# A minibinder against a YbjN domain-containing protein

The target is a YbjN domain-containing protein from Exiguobacterium.

Target sequence: MDQDRNSKDTNDNKVTPINQNSQPETNENGVTAVQQQYLEEFQAFLVEKGIPMEARENETHVFFMTQEKTPSGAEPMMMIVFSKTATDVELFARTITHVPDGVEDLPILNAINDFNQEFKYFRVVLDSDRDVTIASTIDLDHGFNPAAIFGHSVMMFQASDEVFAYLTKLYDQVQ

Starting binder: MRIVSREPISDNVIATLVAVTNPDGDEVLFFLLVEDRDDGYKYAYLYEVKDGELTLLWSERSRNR

Predicted structure:
């Protein structure tokens, strides 16, 4: 169905005064008008530049994903994740490496802390499954620039290579 | 996407060439330049490479924390 995503400039302050709801109005896919516009802009950017990412979705988010190998051997799942309702986008480089069970946590966490002192706009995380991920959240309340979102993802992809190269050397040293 | 090369082009600038293969099988090229300036900020520039020309798509500076 070719949905009319912004067919009306209807605002939700026409909600009855008896029981006002501060939740933004969403379309039949659960997406606010603002987030729908940004999703369309991002998709148009990908098409214009020939970047092959397809949108997928669940109940709460729309995802753009790709996976490639870095020169040092990381294969992060690069993700650009739009909330359907919040005015933000989350960026991930997931599963850069898995810290082997025999490796002590403290040297790994110290290295991660050092990376986080260097990186300005994204952070390195060791999750509970011992997978290393780089993550960032970009607030869209002040506007949307799809080239900036892609640029941040490229920076995170490069950072994934640096993090992988350093951490895998540590695995050998601390075993 | 794929890192084609990463090279320091000066003492404070690192250039990364990134390739993305479009659905037609052709490569689309981007340059990411990262510059450390003596003002305490790191600057990032994303260029599209097309027909031998660079087009700036986006730039930003990273604030100190």
């Amino acid at each position: 169905m070719d949905q009319d995503r912004n067919s009306k400039d209807t605002n939700d302050n026409k909600v009855t005064p008896i029981n006002q709801n501060s939740q933004p109005e969403t379309n039949e896919n659960g997406v606010t008008a603002v987030q729908q516009q940004y999703l369309e802009e991002f998709q148009a950017f990908l098409v214009e530049k020939g970047i092959p990412m397809e949108a997928r979705e669940n109940e709460t988010h729309v995802f753009f994903m790709t996976q490639e190998k870095t020169p040092s051997g990381a294969e992060p799942m690069m993700m650009i994740v739009f909330s359907k309702t919040a005015t933000d986008v989350e960026l991930f480089a997931r599963t850069i490496t898995h810290v082997p069970d025999g490796v002590e946590d403290l040297p790994i966490l110290n290295a991660i802390n050092d990376f986080n002192q260097e990186f300005k706009y994204f952070r390195v995380v060791l999750d509970s499954d011992r997978d290393v991920t780089i993550a960032s959240t970009i607030d869209l309340d002040h506007g949307f620039n799809p080239a900036a979102i892609f640029g941040h993802s490229v920076m995170m992809f490069q950072a994934s290579d640096e993090v992988f190269a350093y951490l895998t050397k540590l695995y050998d040293q601390v075993q | 996407m794929r890192i084609v090369s990463r090279e320091p082009i000066s003492d404070n600038v690192i250039a990364t060439l990134v390739a993305v293969t479009n659905p037609d099988g052709d490569e689309v090229l981007f340059f990411l330049l990262v510059e450390d300036r003596d003002d305490g900020y790191k600057y990032a520039y994303l260029y599209e490479v097309k027909d031998g020309e660079l087009t700036l798509l986006w730039s930003e500076r990273s604030r100190n924390r």

All structures and binding effects here are predicted rather than measured, and may be mistaken.

## Trial 1: L57Y

With L57Y, recognition of the target is predicted to deteriorate relative to the starting design, which remains the reference. L57, on the binder's fifth strand, packs against target K49, whereas the tyrosine variant has no reliable bound structure. A bulky ring may fit poorly where leucine meets the lysine's hydrocarbon stem.

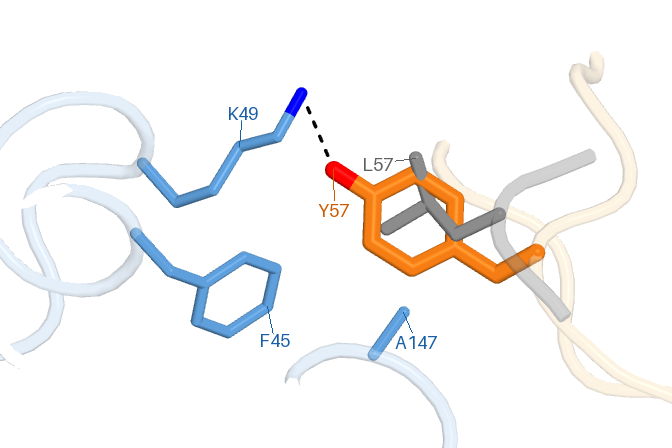
L57Y near target F45, K49 and A147, with the old side chain gray, the new one orange and the target's residues blue. Dashes in these pictures mark polar contacts in a single prediction; a bond that most other predictions lack is treated as absent in the text.

## Trial 2: N12D and S62V

Carrying N12D and S62V, the binder is expected to perform like the reference, so neither is kept. Loop position 12 makes no lasting target contact in either form. On strand 5, S62 lies against target K120 and Y121, while valine retains only Y121. New contacts, from binder V28 to target G50 and binder R65 to target Q117, bring no evident net benefit.

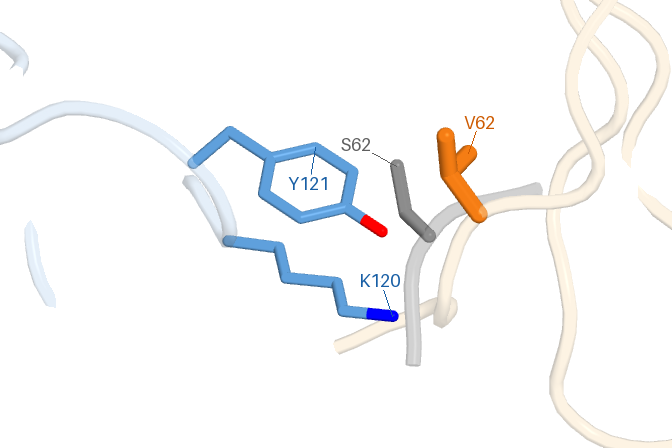
S62V beside target K120 and Y121.

## Trial 3: V20F

V20F gives a better predicted binder and becomes the reference. Valine on strand 2 rests against target I51 and P52. Phenylalanine keeps both and reaches target F150, while binder A44 gains contact with target M155. The larger ring plausibly covers more of this hydrophobic patch.

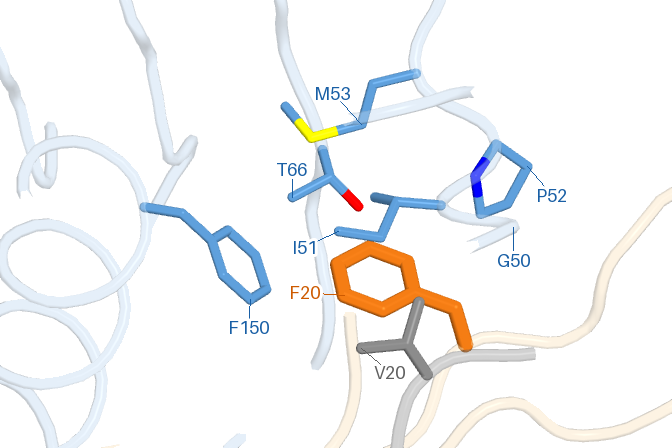
V20F among target residues including I51, P52 and F150.

## Trial 4: E48R

Mutation E48R sends predicted affinity down and is discarded. Binder E48, on strand 4, packs against target K49 and forms a salt bridge with it, but arginine only grazes that lysine. Binder F30 also loses K49, and binder A44 loses target M155. Replacing an attractive charge pair with two positive charges is the likely cost.

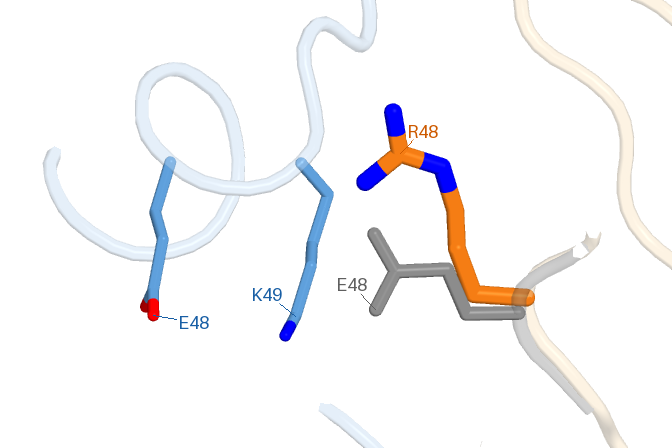
Binder mutation E48R near the target's own E48 and K49.

## Trial 5: I3V and F30Y

Should I3V and F30Y be made together, predicted recognition deteriorates, and the reference stands. I3 on strand 1 contacts target P71 and F157, and F30 on strand 3 contacts target K49, I51 and F150. The variant cannot be placed on the target with confidence. One mutation trims a hydrophobic side chain and the other adds a hydroxyl, but this trial cannot separate their effects.

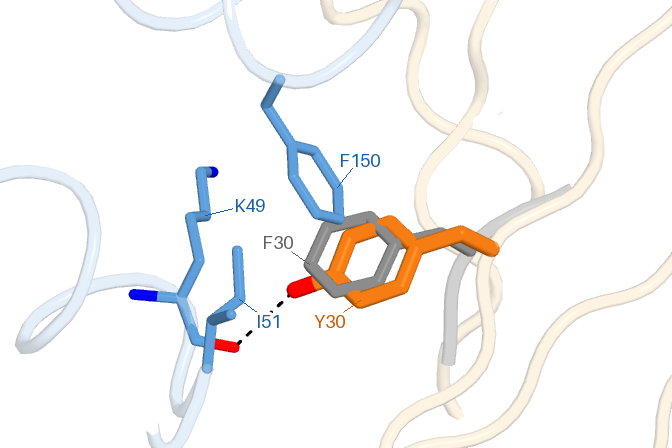
F30Y beside target K49, I51 and F150.

## Trial 6: L46Y

With L46Y, the binder is predicted to underperform the reference by a wide margin. Leucine on strand 4 sits against target F150, and tyrosine leaves no dependable model of the complex. The site may have too little room for the ring, or no partner for its hydroxyl.

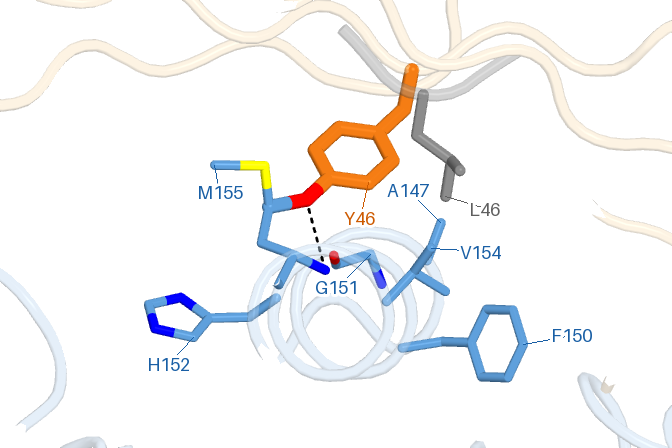
L46Y near target A147, F150, G151, H152, V154 and M155.

## Trial 7: E48D

E48D brings essentially no change in predicted binding and is not adopted. The shorter aspartate gives up packing against target K49 but preserves the salt bridge. Taken with the arginine result, this suggests that negative charge matters more than length at binder position 48.

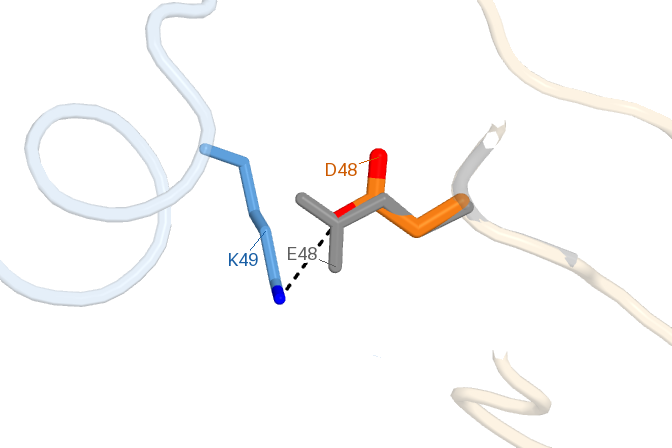
Binder mutation E48D beside target K49.

## Trial 8: F30D

Predicted affinity falls sharply for F30D, which is dropped. The phenylalanine's packing against target K49, I51 and F150 gives way to an uncertain binding mode. Although a lysine is nearby, the surface is largely nonpolar, and burying a carboxylate there would probably be costly.

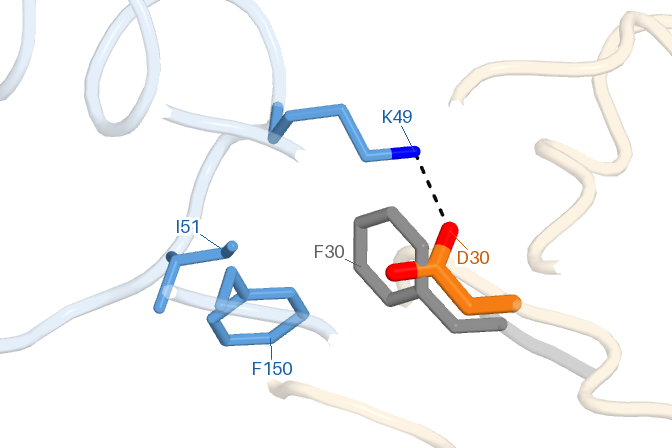
F30D beside target K49, I51 and F150.

## Trial 9: L46Y and R65T

If L46Y is combined with R65T, recognition is expected to deteriorate greatly, leaving the reference in place. L46 lies against target F150, while the terminal R65 only brushes target Q117 and K120. No trustworthy complex emerges. L46Y alone incurs a large loss, so it could account for this one, and threonine offers no apparent rescue.

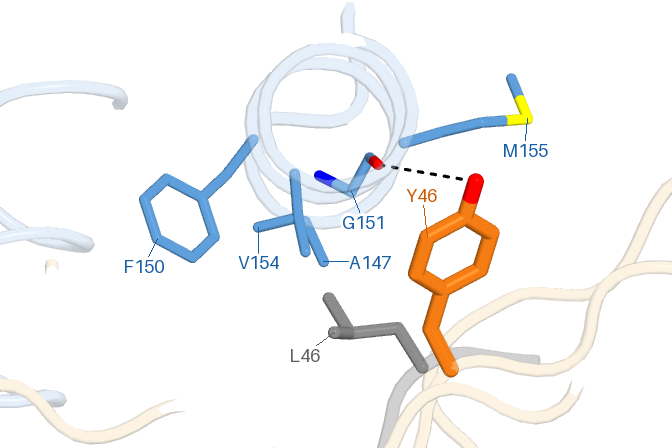
L46Y near target A147, F150, G151, V154 and M155.

## Trial 10: D36N and S62V

With D36N and S62V, the binder outperforms the reference in prediction, and both mutations are carried forward. Position 36, on strand 3, has no persistent target contact before or after. Position 62 moves from target K120 and Y121 to M155, a suitably nonpolar partner for valine, as binder A44 loses that methionine.

Binder E60 gains a hydrogen bond to target Y121, although binder R61 approaches the similarly charged target K120. Neither mutation is tested alone, and S62V belongs to a neutral pair in trial 2, so the credit cannot be assigned.

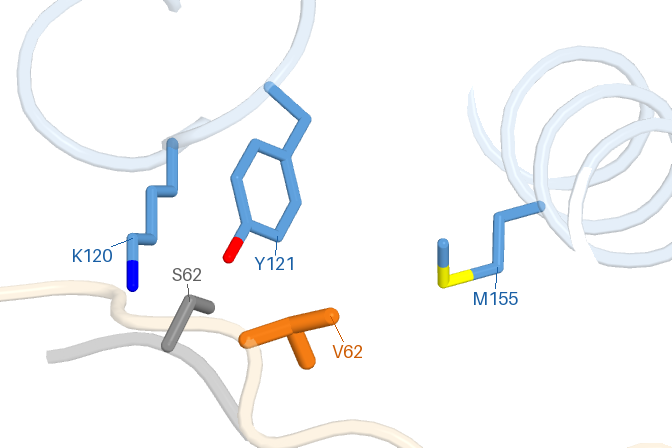
S62V with target K120, Y121 and M155.

## Trial 11: I3V

I3V on its own makes a worse predicted binder and is set aside. Valine still meets target P71 and F157, but binder M1 loses target V154. Binder R6 gains a salt bridge with target D161, and binder R61 leaves target K120, yet these apparently favorable shifts do not compensate. Isoleucine's extra carbon may give a snugger fit.

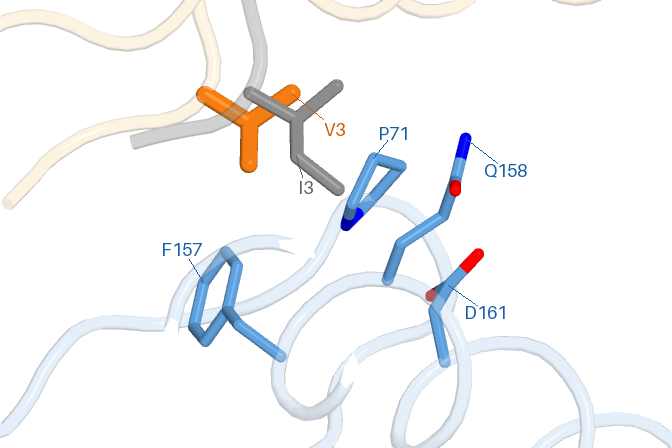
I3V near target P71, F157, Q158 and D161.

## Trial 12: V34G

For V34G, computed affinity goes down, and valine stays. Neither residue at this strand 3 position steadily touches the target, so contacts do not explain the loss. Glycine's flexibility may destabilize the strand, where branched valine is generally well suited.

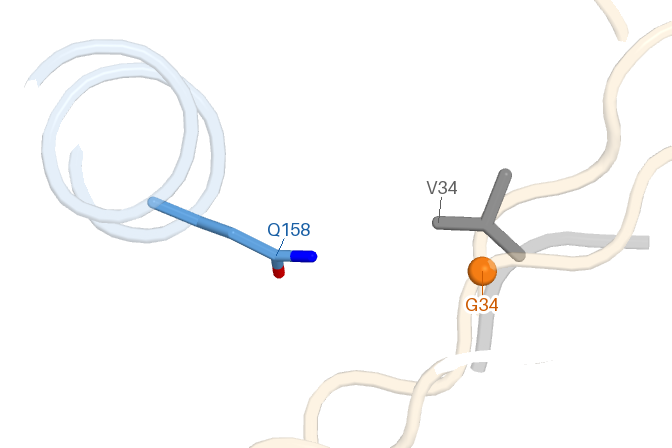
V34G with target Q158.

## Trial 13: N22D and F30Y

Should N22D accompany F30Y, predicted recognition deteriorates markedly, and neither is retained. In the reference, loop residue N22 skims target G50 and P52, while F30 packs against target I51 and F150. The variant's placement is unresolved. Both designs containing F30Y fare poorly, which casts suspicion on the hydroxyl, but each carries a second mutation.

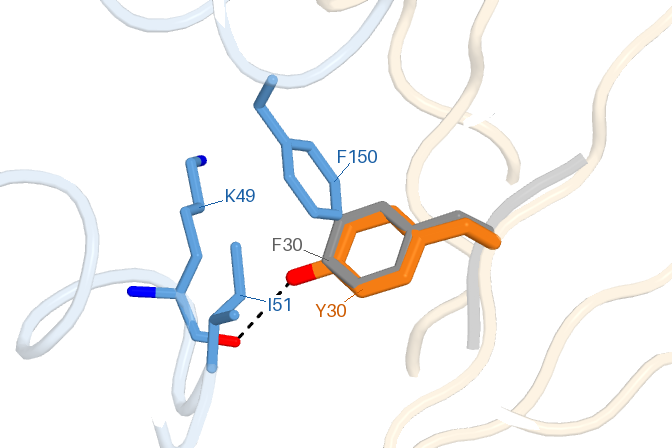
F30Y near target K49, I51 and F150.

## Trial 14: F30I

With F30I, the modelled binder falls far short of the reference. Phenylalanine contacts target I51 and F150, whereas isoleucine yields no convincing bound arrangement. Hydrophobicity alone therefore seems insufficient. Considering aspartate and tyrosine as well, the position appears to need a flat, nonpolar ring, whether for the interface or for the binder's own fold.

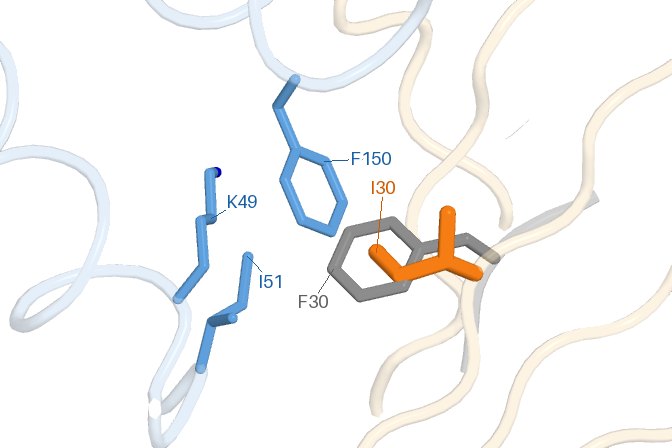
F30I beside target K49, I51 and F150.

## Trial 15: T21S

T21S gives a far better predicted binder and becomes the reference. Threonine on strand 2 lightly touches target P52, and serine makes similarly faint contact with G50 and P52.

The larger changes are distant. Binder I3 gains target Q158 and D161, and binder R6 forms a salt bridge with D161 while giving up packing on Q158. Binder M1 loses target V154, and binder R2 loses target E68. Removing a methyl group may let the sheet settle differently, but local contacts do not explain so large a gain.

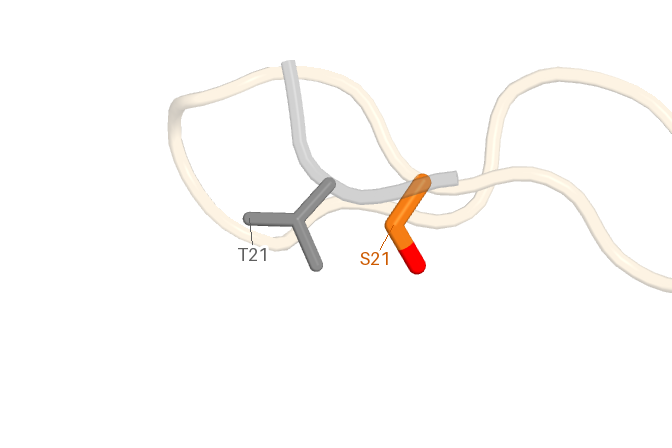
T21S, with no target residue close enough to be drawn.

## Trial 16: E35L

Predicted affinity drops steeply with E35L, which is not kept. E35 on strand 3 sits near target E118 and E162, so removing its charge might seem helpful, but leucine finds no stable partner. Binder I3 loses target Q158 and D161, and binder R6 loses its hydrogen bond to Q158. Binder M1 regains target V154 and binder F20 regains target I51 and P52, evidently without making up the loss. Glutamate may indirectly support the reference's arrangement.

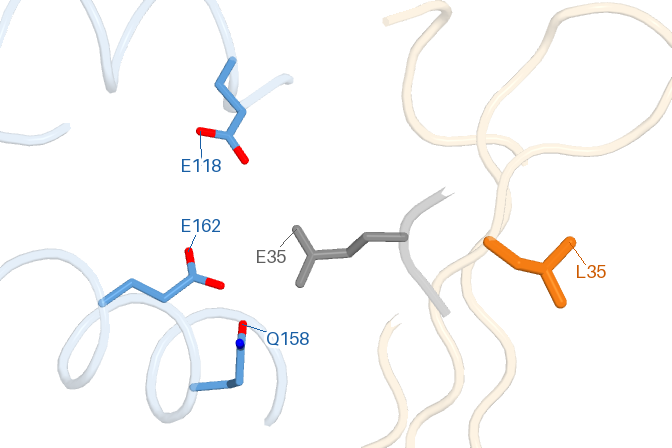
E35L near target E118, Q158 and E162.

## The resulting design

The best design is that of trial 15, carrying V20F, T21S, D36N and S62V. It is predicted to bind far better than the starting design, with a confidently modelled interface.

Final binder: MRIVSREPISDNVIATLVAFSNPDGDEVLFFLLVENRDDGYKYAYLYEVKDGELTLLWSERVRNR

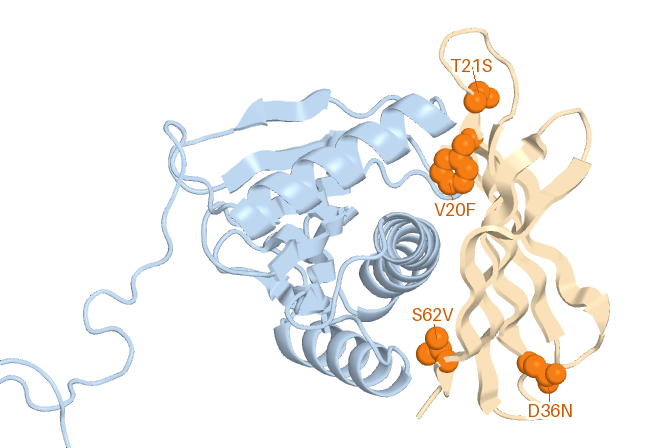
The final complex, with the target pale blue, the binder pale orange and side chains that differ from the start as orange spheres.

## What the target wants from a binder

The predictions favor broad nonpolar coverage of the target helix bearing F150, V154, M155 and F157. In the final model, binder F20 covers target F150 and V154, binder L46 meets target A147 and F150, and binder I3 reaches target P71 and F157. Binder W58, never varied, lies across target A147, A148, G151 and H152.

Strand 3 finally contacts the target through L29, F31 and L33 rather than the original F30 and L32, suggesting a shift in the strand. Phenylalanine is the favored residue at position 30, but that evidence predates this arrangement.

Among polar contacts, the predictions favor an acid at binder position 48, opposite target K49. The final model also pairs binder R6 with target Q158 and D161, binder K42 with target E118, and binder E60 with target Y121 and H152. Serine is preferred to threonine at binder position 21, and N36 and V62 are supported only as a pair.

The binder substitutions that the predictions disfavor are tyrosine for leucine at 46 or 57, arginine at 48, aspartate or isoleucine at 30, valine at 3, glycine at 34 and leucine at 35.